# Fitting a helical minibinder to a pentapeptide repeat protein

The surface covered by this binder was a long face of strands and loops on a pentapeptide repeat-containing protein from Xenorhabdus. Hydrophobic side chains ran along it, bordered by amides, threonines and charged residues. The 85-residue minibinder laid its second and third helices against that face.

Target sequence: MSALTANELADKIKQGGIIEKVSLQDISLAGLDLSGGIFRNVDFSGVDFSQAVIKETVFTECQIEGAVFNSVTLEQSVFEQCCLTRTTFNNSTLKDNVFTQSVLNNIRFAETKQNNIQFLSSSLQYADFSHSHLDRVTFIDSPMDHIKFSHNHFFLVTFFRLDLRKADFSASEFIRTVFFECDLRGQNYQKQSFKMCQFTHSRLEHVNFSHAILTNCNFKGAVLQDALLSNVNATQALFTDANLTRACCKDSLFEQAIFIGACLASADFRYSQFSMAIMHKVQAENAQFTGCDMPYADLSYANINNSDFRTARFMRTLFHRTQQIGTCFSDRHGILENDPELFAAEAWSMQHNKS

Starting binder: MTEEDLEDIDDEDLTEEEKEERKKKIRKRLLALAIAKKLIEKLNKATEKYVELMEKAGNLDIDVQVEIQKKISEGFKKAVEKILQ

Structure prediction before any mutation:
Amino acid sequence: MSALTANELADKIKQGGIIEKVSLQDISLAGLDLSGGIFRNVDFSGVDFSQAVIKETVFTECQIEGAVFNSVTLEQSVFEQCCLTRTTFNNSTLKDNVFTQSVLNNIRFAETKQNNIQFLSSSLQYADFSHSHLDRVTFIDSPMDHIKFSHNHFFLVTFFRLDLRKADFSASEFIRTVFFECDLRGQNYQKQSFKMCQFTHSRLEHVNFSHAILTNCNFKGAVLQDALLSNVNATQALFTDANLTRACCKDSLFEQAIFIGACLASADFRYSQFSMAIMHKVQAENAQFTGCDMPYADLSYANINNSDFRTARFMRTLFHRTQQIGTCFSDRHGILENDPELFAAEAWSMQHNKS
Amino acid sequence: MTEEDLEDIDDEDLTEEEKEERKKKIRKRLLALAIAKKLIEKLNKATEKYVELMEKAGNLDIDVQVEIQKKISEGFKKAVEKILQ
């Protein structure tokens, strides 16, 4: 195979030839159209693919270490059981590709545009995705310690049950991105934007979201113990069953946020806005709500024992069946509690056994 | 390259056994590409469905919201796991 030229390889591919068990180490395939290729057990180590076009191509059990795919178009292609360690794809466009059961450690995907890409069971430790646009990209069973995701735009990206504690997401923006059951403990997201993102059942202990945009984000079942959520915009965010024990949430916007069943024990919400927030059944013992603005907020069935509402403002704020032993208030004007209409509705519901 | 395209290629130097071996490998490539296309489609649809349903669940009546969100989350997890089997 060392006698096969780049042009002979391209001709073999056009003729439907299958390339197996050969070494093409260090050759240049730059600028060639390698579309439709079938490569099995090929050594591409150090190969220059710069500016190549690769469409509908399958790489199986190939060695691709140190290869260069800079400024390529890679579409509708599969890498299965390949080694792409230290490979570079800088400035490339990737569409409709699958990387599976492969080693992508130290791969460089800087300044890429990626659409419909699946990374499955493929190690990505020390990979570099910086300055990229990721649209509909999925990461599953793909270890990524020390991965660089800095200066990125994420849209409809899924991180599925991954340990992301050592990932670098700095200076990135996220829209409709999913962190499903991920470990994000200690991450620093200060001043970053997450719009309509999902953090369902993720671990976020000690995370720093200070000054972040979290509009319409979903933290269902997330663990946010000791997290920093000061000066956030969490308008319409969902904290259903979330654990915010000892979280610092000062000076924040929680307009229309939903906290049903959340644990807010010893959390600090001082000077935050809760207009129309739903706080049914929250456990907020020893929490601080000093200076909060709470028009139309609903704390029905909440436990706010020993919490502090001094200087908080209320306007039609519901405290129906709210436990408030030892709770501090400056002025209770605007609180609605023990409303007869709500008692009547409860009686009707119990009589009709509604679910 | 499709299997039909391959049959149009001049193969006068190939035995019948070599032709059949080449076709077998082309079929494996086409299968791998078809599986990848279906996988991309299914996983993207699962994510888009999950995001859509969770966004809609946030607008539901408080009385049902918690249970619906639980079912959506469980469904998403099961869907992803099934796609990967």

Every structure and binding outcome here came from prediction, and none was measured. Each mutant was built on the best design so far, which I call the working design, and compared with it.

## Helix 2 and its neighbours along the repeat face

Replacing binder isoleucine 40 with phenylalanine was worth a look, because it severely impaired predicted binding. Ile40, in helix 2, had nestled among target Asp96, Asn97, Val98, Asn116 and Gln118. The mutant could not be placed on the target reliably, so there were no new contacts to read. My inference is that this closely surrounded site suited isoleucine's shape and had little room for a rigid ring.

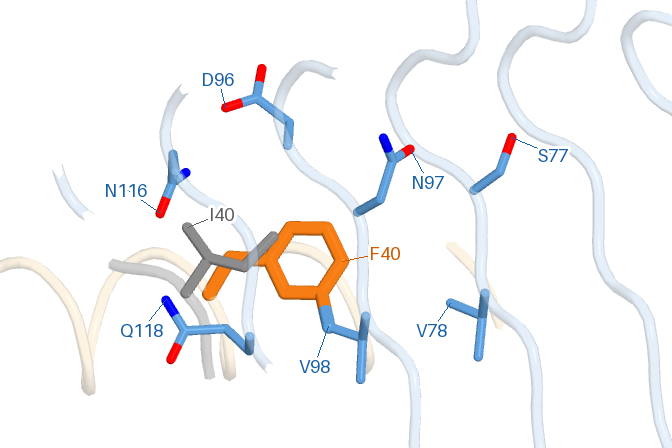
Isoleucine 40 to phenylalanine near target Asp96, Val98 and Gln118, with the old side chain gray, the new one orange and target residues blue. Only one of the repeated predictions is pictured each time, with dashes for its possible hydrogen bonds; the discussion ignores those that don't recur across predictions.

When glutamate 48 to aspartate, valine 66 to methionine and lysine 77 to serine were introduced into the working design together, predicted binding declined sharply. Binder Glu48 had formed a salt bridge with target Arg136 and leaned on Leu156. In helix 3, Val66 had touched target Thr240 and Ile260, while Lys77 had paired with Glu181 and rested on Phe180, close to the like-charged Arg161. No dependable complex emerged. Shortening the acid and removing the lysine could have cost both salt bridges, but no single replacement could be blamed.

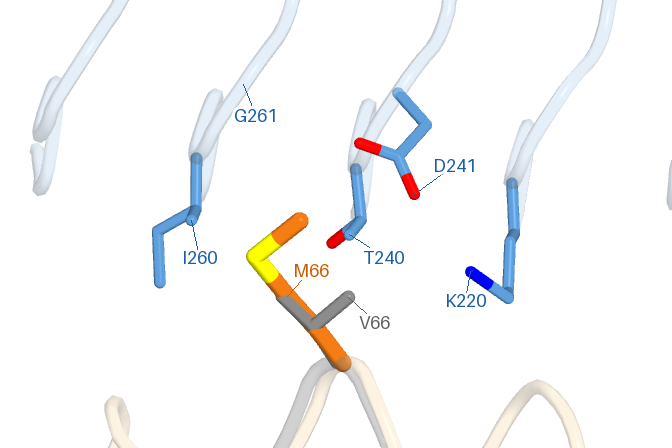
Valine 66 to methionine beside target Lys220, Thr240 and Ile260.

What methionine 1 to threonine, leucine 33 to asparagine and leucine 43 to methionine did to modelled binding was weaken it greatly. Binder Met1 had no lasting contact, whereas Leu33 had lain against target Glu56 and Val58, and Leu43 against Gln118 and Ile140. The mutant's position was uncertain. Putting a polar amide against a valine is a plausible cost, though the replacements were not tested separately.

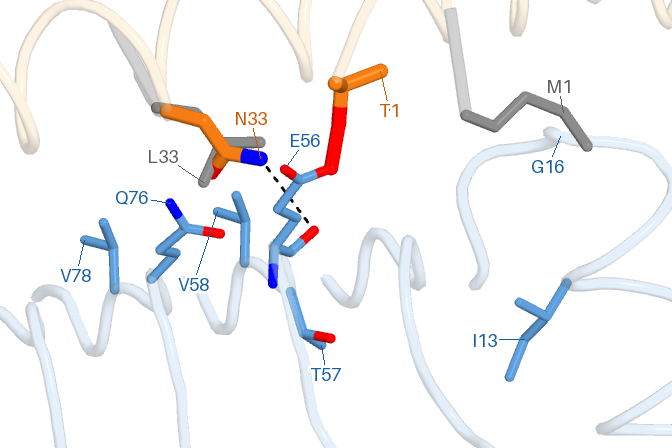
Leucine 33 to asparagine and methionine 1 to threonine, shown with target Gly16, Glu56 and Val58.

The asparagine 44 to arginine mutant was predicted to bind far less tightly than the working design. Binder Asn44 had hydrogen-bonded to target Asn116 and Gln118, and with arginine no convincing arrangement was found. A short amide can both donate and accept hydrogen bonds. Arginine is much longer, only donates, and may also have brought positive charge too near target Arg136.

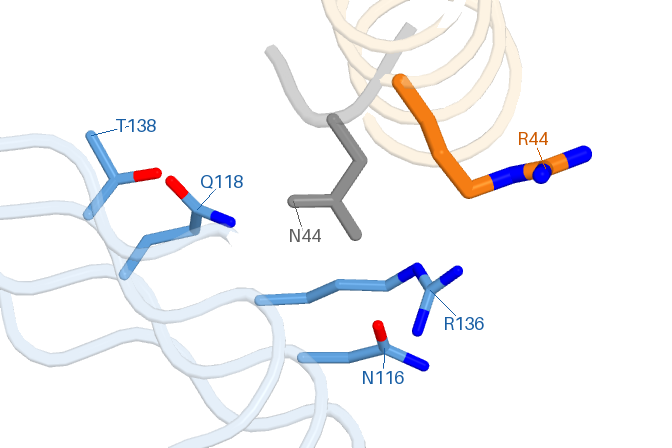
Asparagine 44 to arginine, overlaid on the working design's pose near target Asn116, Gln118 and Arg136.

As a result of changing alanine 36 to serine, predicted affinity fell steeply. The methyl group of binder Ala36 had sat against target Val98, and the mutant had no well-defined binding mode. Serine adds only a hydroxyl, but burying one against a valine sheds water without supplying a hydrogen-bond partner. That seemed the likeliest explanation.

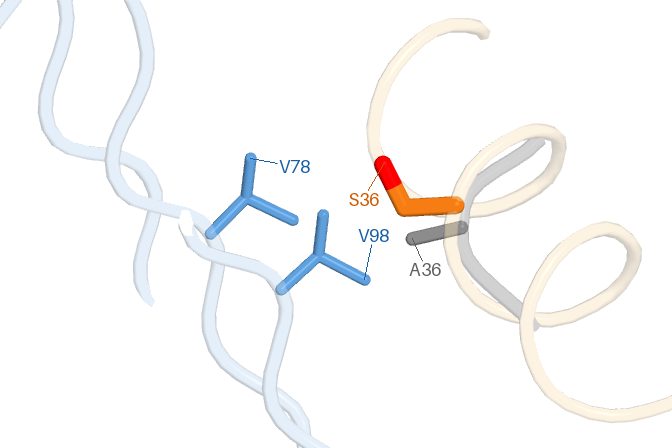
Alanine 36 to serine facing target Val78 and Val98.

Binding was next assessed for methionine 1 to glutamine, leucine 6 to alanine and leucine 33 to phenylalanine; this mutant was predicted to bind much more weakly. Neither binder Met1 nor Leu6, in helix 1, had touched the target consistently, so suspicion fell on Leu33 and its fit against target Glu56 and Val58. With no trustworthy complex, and companions in both Leu33 mutants, that remained a suspicion.

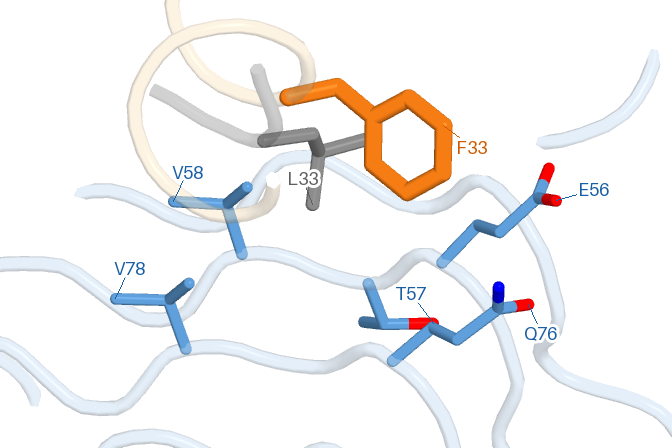
Leucine 33 to phenylalanine near target Glu56, Val58 and Val78.

Leucine 43 to tyrosine deserved a look, because it badly impaired computed binding. Binder Leu43 had fitted against target Gln118 and Ile140, while the mutant gave no reliable docking. A long ring tipped with a hydroxyl probably suited this largely greasy spot less well than a compact, branched leucine.

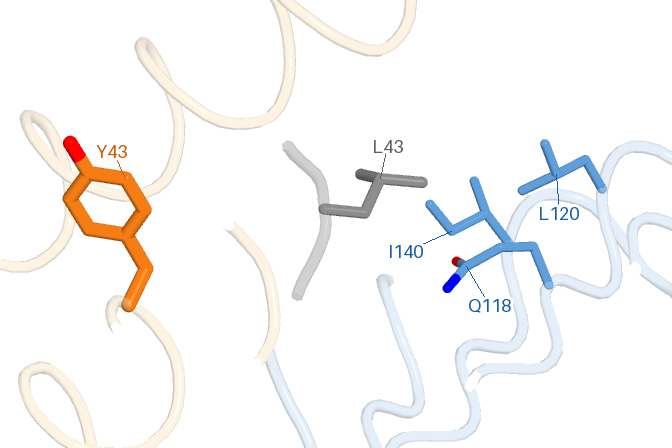
Leucine 43 to tyrosine, overlaid on the working design's pose beside target Gln118, Leu120 and Ile140.

When isoleucine 40 to aspartate went into the working design, predicted binding declined heavily, and again the binder's placement was unresolved. Aspartate would take hydrophobic surface away from target Val98 and put a negative charge beside target Asp96. Together with the phenylalanine result, this suggested that the site needed both nonpolar character and the right shape.

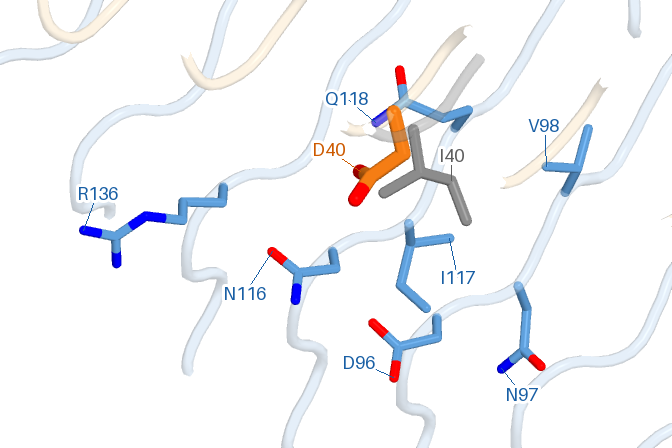
Isoleucine 40 to aspartate, overlaid on the working design's pose among target Asp96, Val98, Asn116 and Gln118.

## The target-facing side of helix 3

The effect of glutamine 65 to isoleucine on predicted binding was to weaken it drastically. Binder Gln65 had only grazed target Leu238, Thr240 and Ile258. A hydrophobic residue might look attractive in that company, yet no credible complex formed in the model. Such faint starting contacts did not explain the loss.

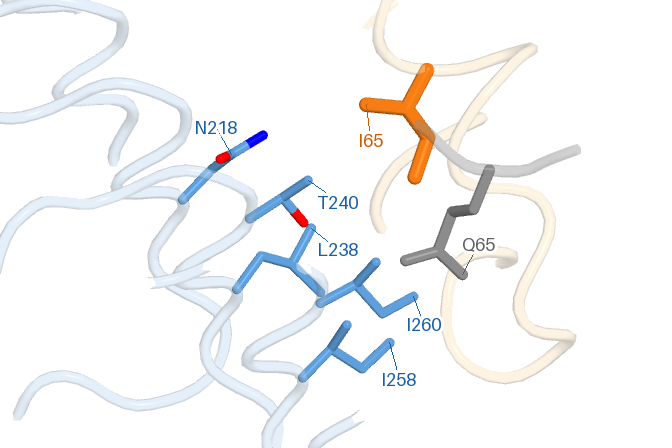
Glutamine 65 to isoleucine, overlaid on the working design's pose near target Leu238, Thr240 and Ile258.

The mutant combining methionine 54 to serine, glutamine 69 to tryptophan and phenylalanine 76 to valine was expected to bind far less tightly. Binder Met54, in helix 2, had touched target Gln198. Gln69 had lain along target Lys220 and hydrogen-bonded to Thr240, and Phe76 had met the target rings of Phe160 and Phe180. The mutant's pose was unreliable. Two side chains shrank while a polar one became bulky, and any of these changes could have been responsible.

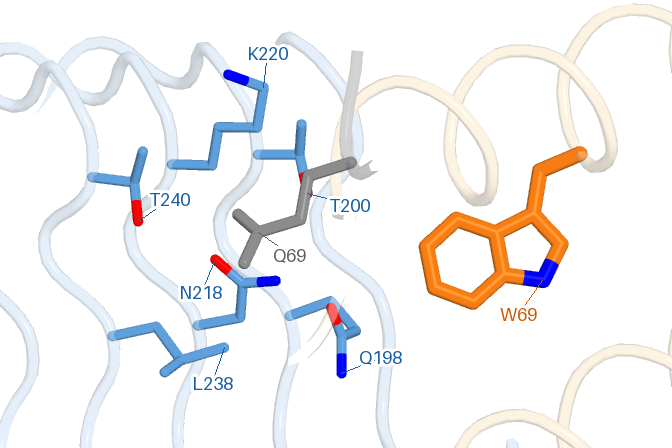
Glutamine 69 to tryptophan, overlaid on the working design's pose near target Asn218, Lys220 and Thr240.

With glutamine 69 changed to glutamate alone, predicted affinity held about level. Binder Glu69 still lay against target Lys220 but lost the hydrogen bond to Thr240, and no salt bridge appeared despite the neighbouring positive charge. The similar shape apparently sufficed. The replacement was not kept, so the starting sequence remained the working design.

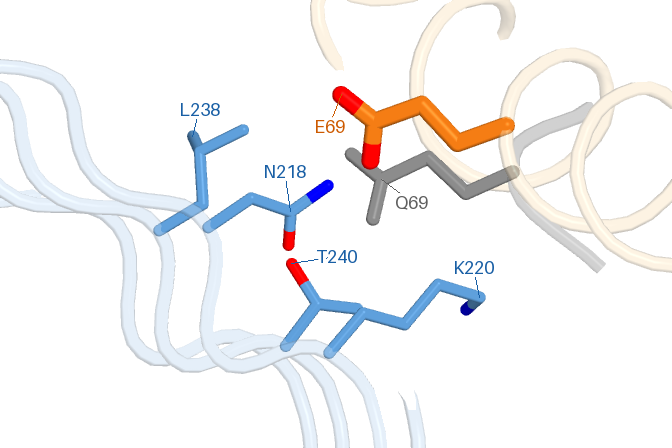
Glutamine 69 to glutamate beside target Lys220 and Thr240.

Assessed for binding, the serine 73 to alanine mutant was predicted to hold the target much more strongly, and it became the working design. Binder Ser73 had brushed target Phe180, Thr200 and Lys220, and Ala73 just as lightly brushed Phe180, Thr200 and His201. Nearby, binder Gln65 gained packing against target Ile260, Gln69 against Thr240 and Lys77 against Glu181, while Ile62 lost touch with Ile260. The contacts at position 73 hardly explained so large a gain. Alanine favors helices more than serine does, so it may have steadied helix 3, or removed a poorly satisfied hydroxyl close to the backbone.

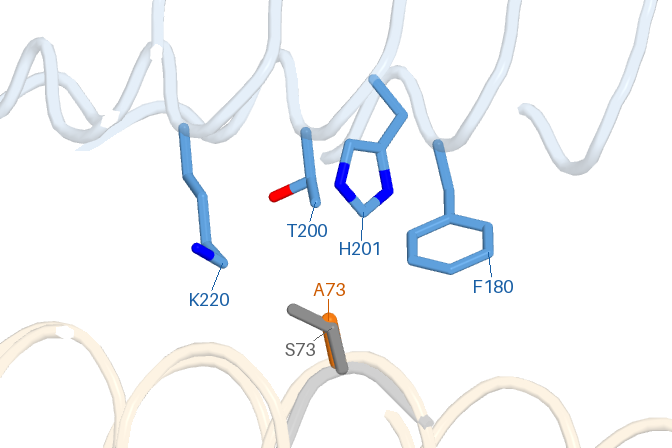
Serine 73 to alanine near target Phe180, Thr200, His201 and Lys220.

## Where both helices meet the later repeats

Glutamate 55 to alanine merited a look, because it greatly impaired modelled binding. Binder Glu55, late in helix 2, had made a salt bridge with target Arg176. Alanine has neither the reach nor the charge for that, and the mutant could not be docked with confidence. The ion pair was probably an important anchor.

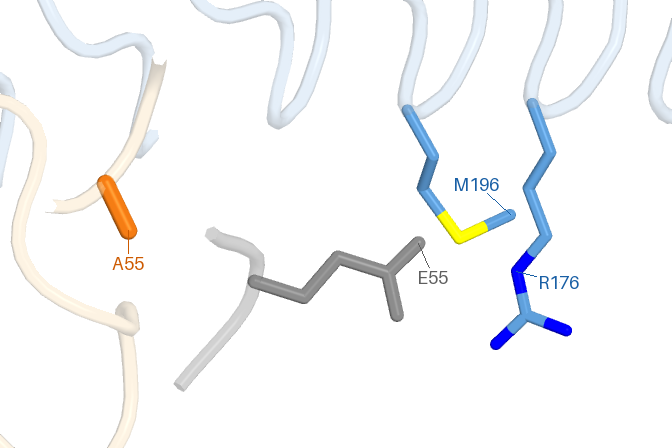
Glutamate 55 to alanine, overlaid on the working design's pose near target Arg176 and Met196.

When lysine 25 to asparagine, tyrosine 50 to phenylalanine and glycine 58 to alanine were introduced together, predicted binding improved, and all three helix 2 replacements were carried forward. Binder Asn25 touched target Ile18, as the lysine had. Phe50 kept the ring's contacts with target Val178, Phe180 and Gln198, and packed against Thr200 where tyrosine had hydrogen-bonded. Ala58 settled against target Leu238, which glycine had scarcely reached. Elsewhere, binder Met1 met target Gln15, Arg22 met Gly17, and Ile62 traded Ile278 for Ile260. Extra nonpolar contact and a firmer helix were reasonable explanations, but the credit belonged to the set.

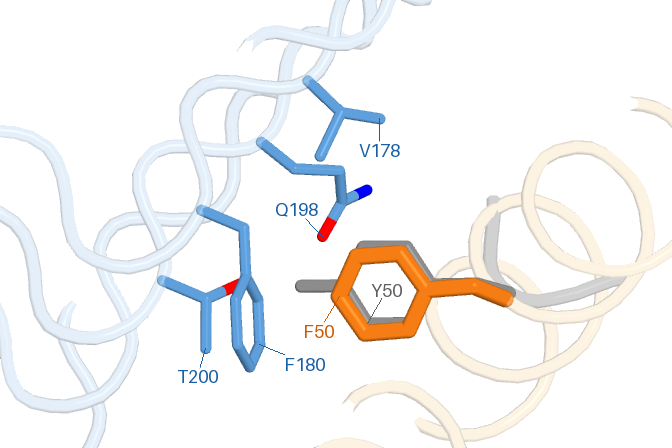
Tyrosine 50 to phenylalanine among target Val178, Phe180, Gln198 and Thr200.

What alanine 32 to valine, valine 66 to proline and glutamine 69 to glutamate did to predicted binding was leave it roughly as it was. Binder Val32 kept target Val58 and also reached Val78. Pro66 preserved valine's packing on target Thr240 and Ile260 and its backbone hydrogen bond to Lys220; proline is often tolerated near the start of a helix. Glu69 held on to target Lys220 and Thr240 and added a hydrogen bond to Asn218. However, binder Ala58 left target Leu238, and Glu81 lost its salt bridge with Arg161. Gains and losses may have cancelled, and none of these replacements was retained.

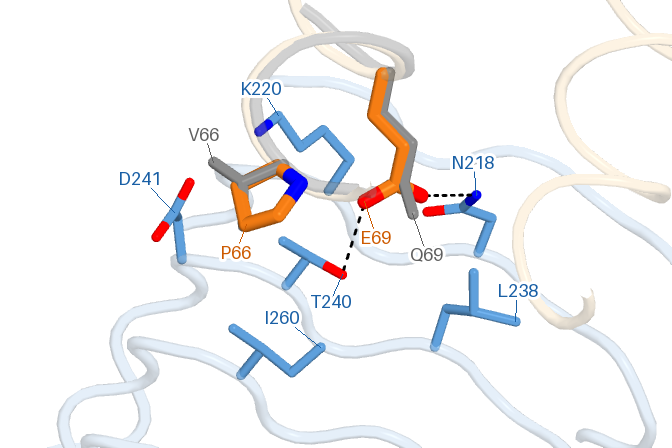
Glutamine 69 to glutamate and valine 66 to proline near target Asn218, Lys220, Thr240 and Ile260.

The alanine 73 to tyrosine mutant was predicted to bind about as tightly as the working design, which kept its alanine. Where binder Ala73 had made only glancing contact, Tyr73 packed against target Phe180, Glu181, Thr200 and His201 and hydrogen-bonded to Glu181. Meanwhile, binder Lys77 stopped packing on Glu181, and Ile40 on target Asn97. There was evidently room for a ring, so alanine's advantage over serine was unlikely to be a matter of small size. More contact did not translate into better computed binding.

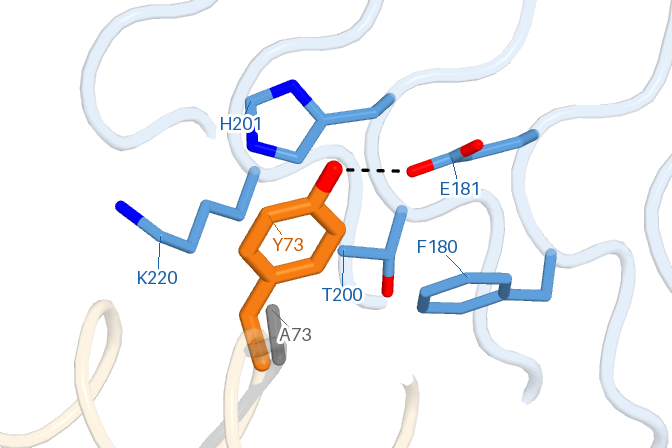
Alanine 73 to tyrosine beside target Phe180, Glu181, Thr200 and His201.

Following the replacement of glutamine 65 with leucine, predicted affinity dropped sharply, and the mutant was discarded. Binder Gln65 had been at the fringe of target Leu238, Ile258 and Ile260, and leucine, like isoleucine earlier, yielded no dependable pose. Leucine is a good helix former, so poor helix propensity could not account for both results. The position may have needed a polar side chain, though the contacts did not show why.

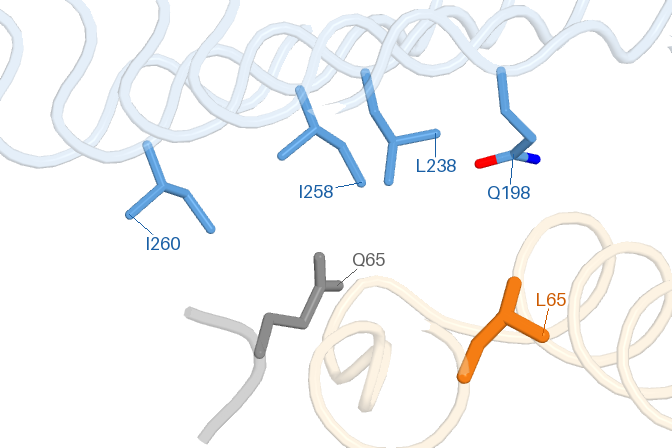
Glutamine 65 to leucine, overlaid on the working design's pose near target Leu238, Ile258 and Ile260.

## The whole interface

The best design overall carried serine 73 to alanine, lysine 25 to asparagine, tyrosine 50 to phenylalanine and glycine 58 to alanine. It was predicted to bind far better than the start, with a confidently modelled interface.

Final binder: MTEEDLEDIDDEDLTEEEKEERKKNIRKRLLALAIAKKLIEKLNKATEKFVELMEKAANLDIDVQVEIQKKIAEGFKKAVEKILQ

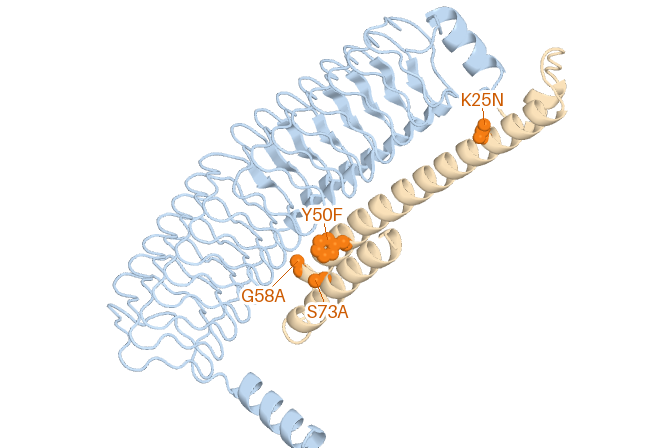
The final complex, with the target pale blue, the binder pale orange and side chains that differ from the start as orange spheres.

The predictions favored closely fitted nonpolar side chains along helix 2: binder Ala36 and Ile40 over target Val98, and Leu43 against Ile140. They also favored a short amide at binder position 44 for target Asn116 and Gln118, and glutamate at 55 for target Arg176. Binder Leu33, Glu48, Phe76 and Lys77 looked worth preserving, although they were only changed in combinations. The same caution applied to the gain from Asn25, Phe50 and Ala58.

On helix 3, the predictions favored glutamine at binder position 65, accepted glutamine or glutamate at 69, and preferred alanine to serine at 73, where tyrosine also fitted. They argued against rings at 40 or 43, a hydroxyl at 36, an acid at 40, arginine at 44, removing the acid at 55, and branched hydrophobic side chains at 65, however greasy the neighbouring target surface looked.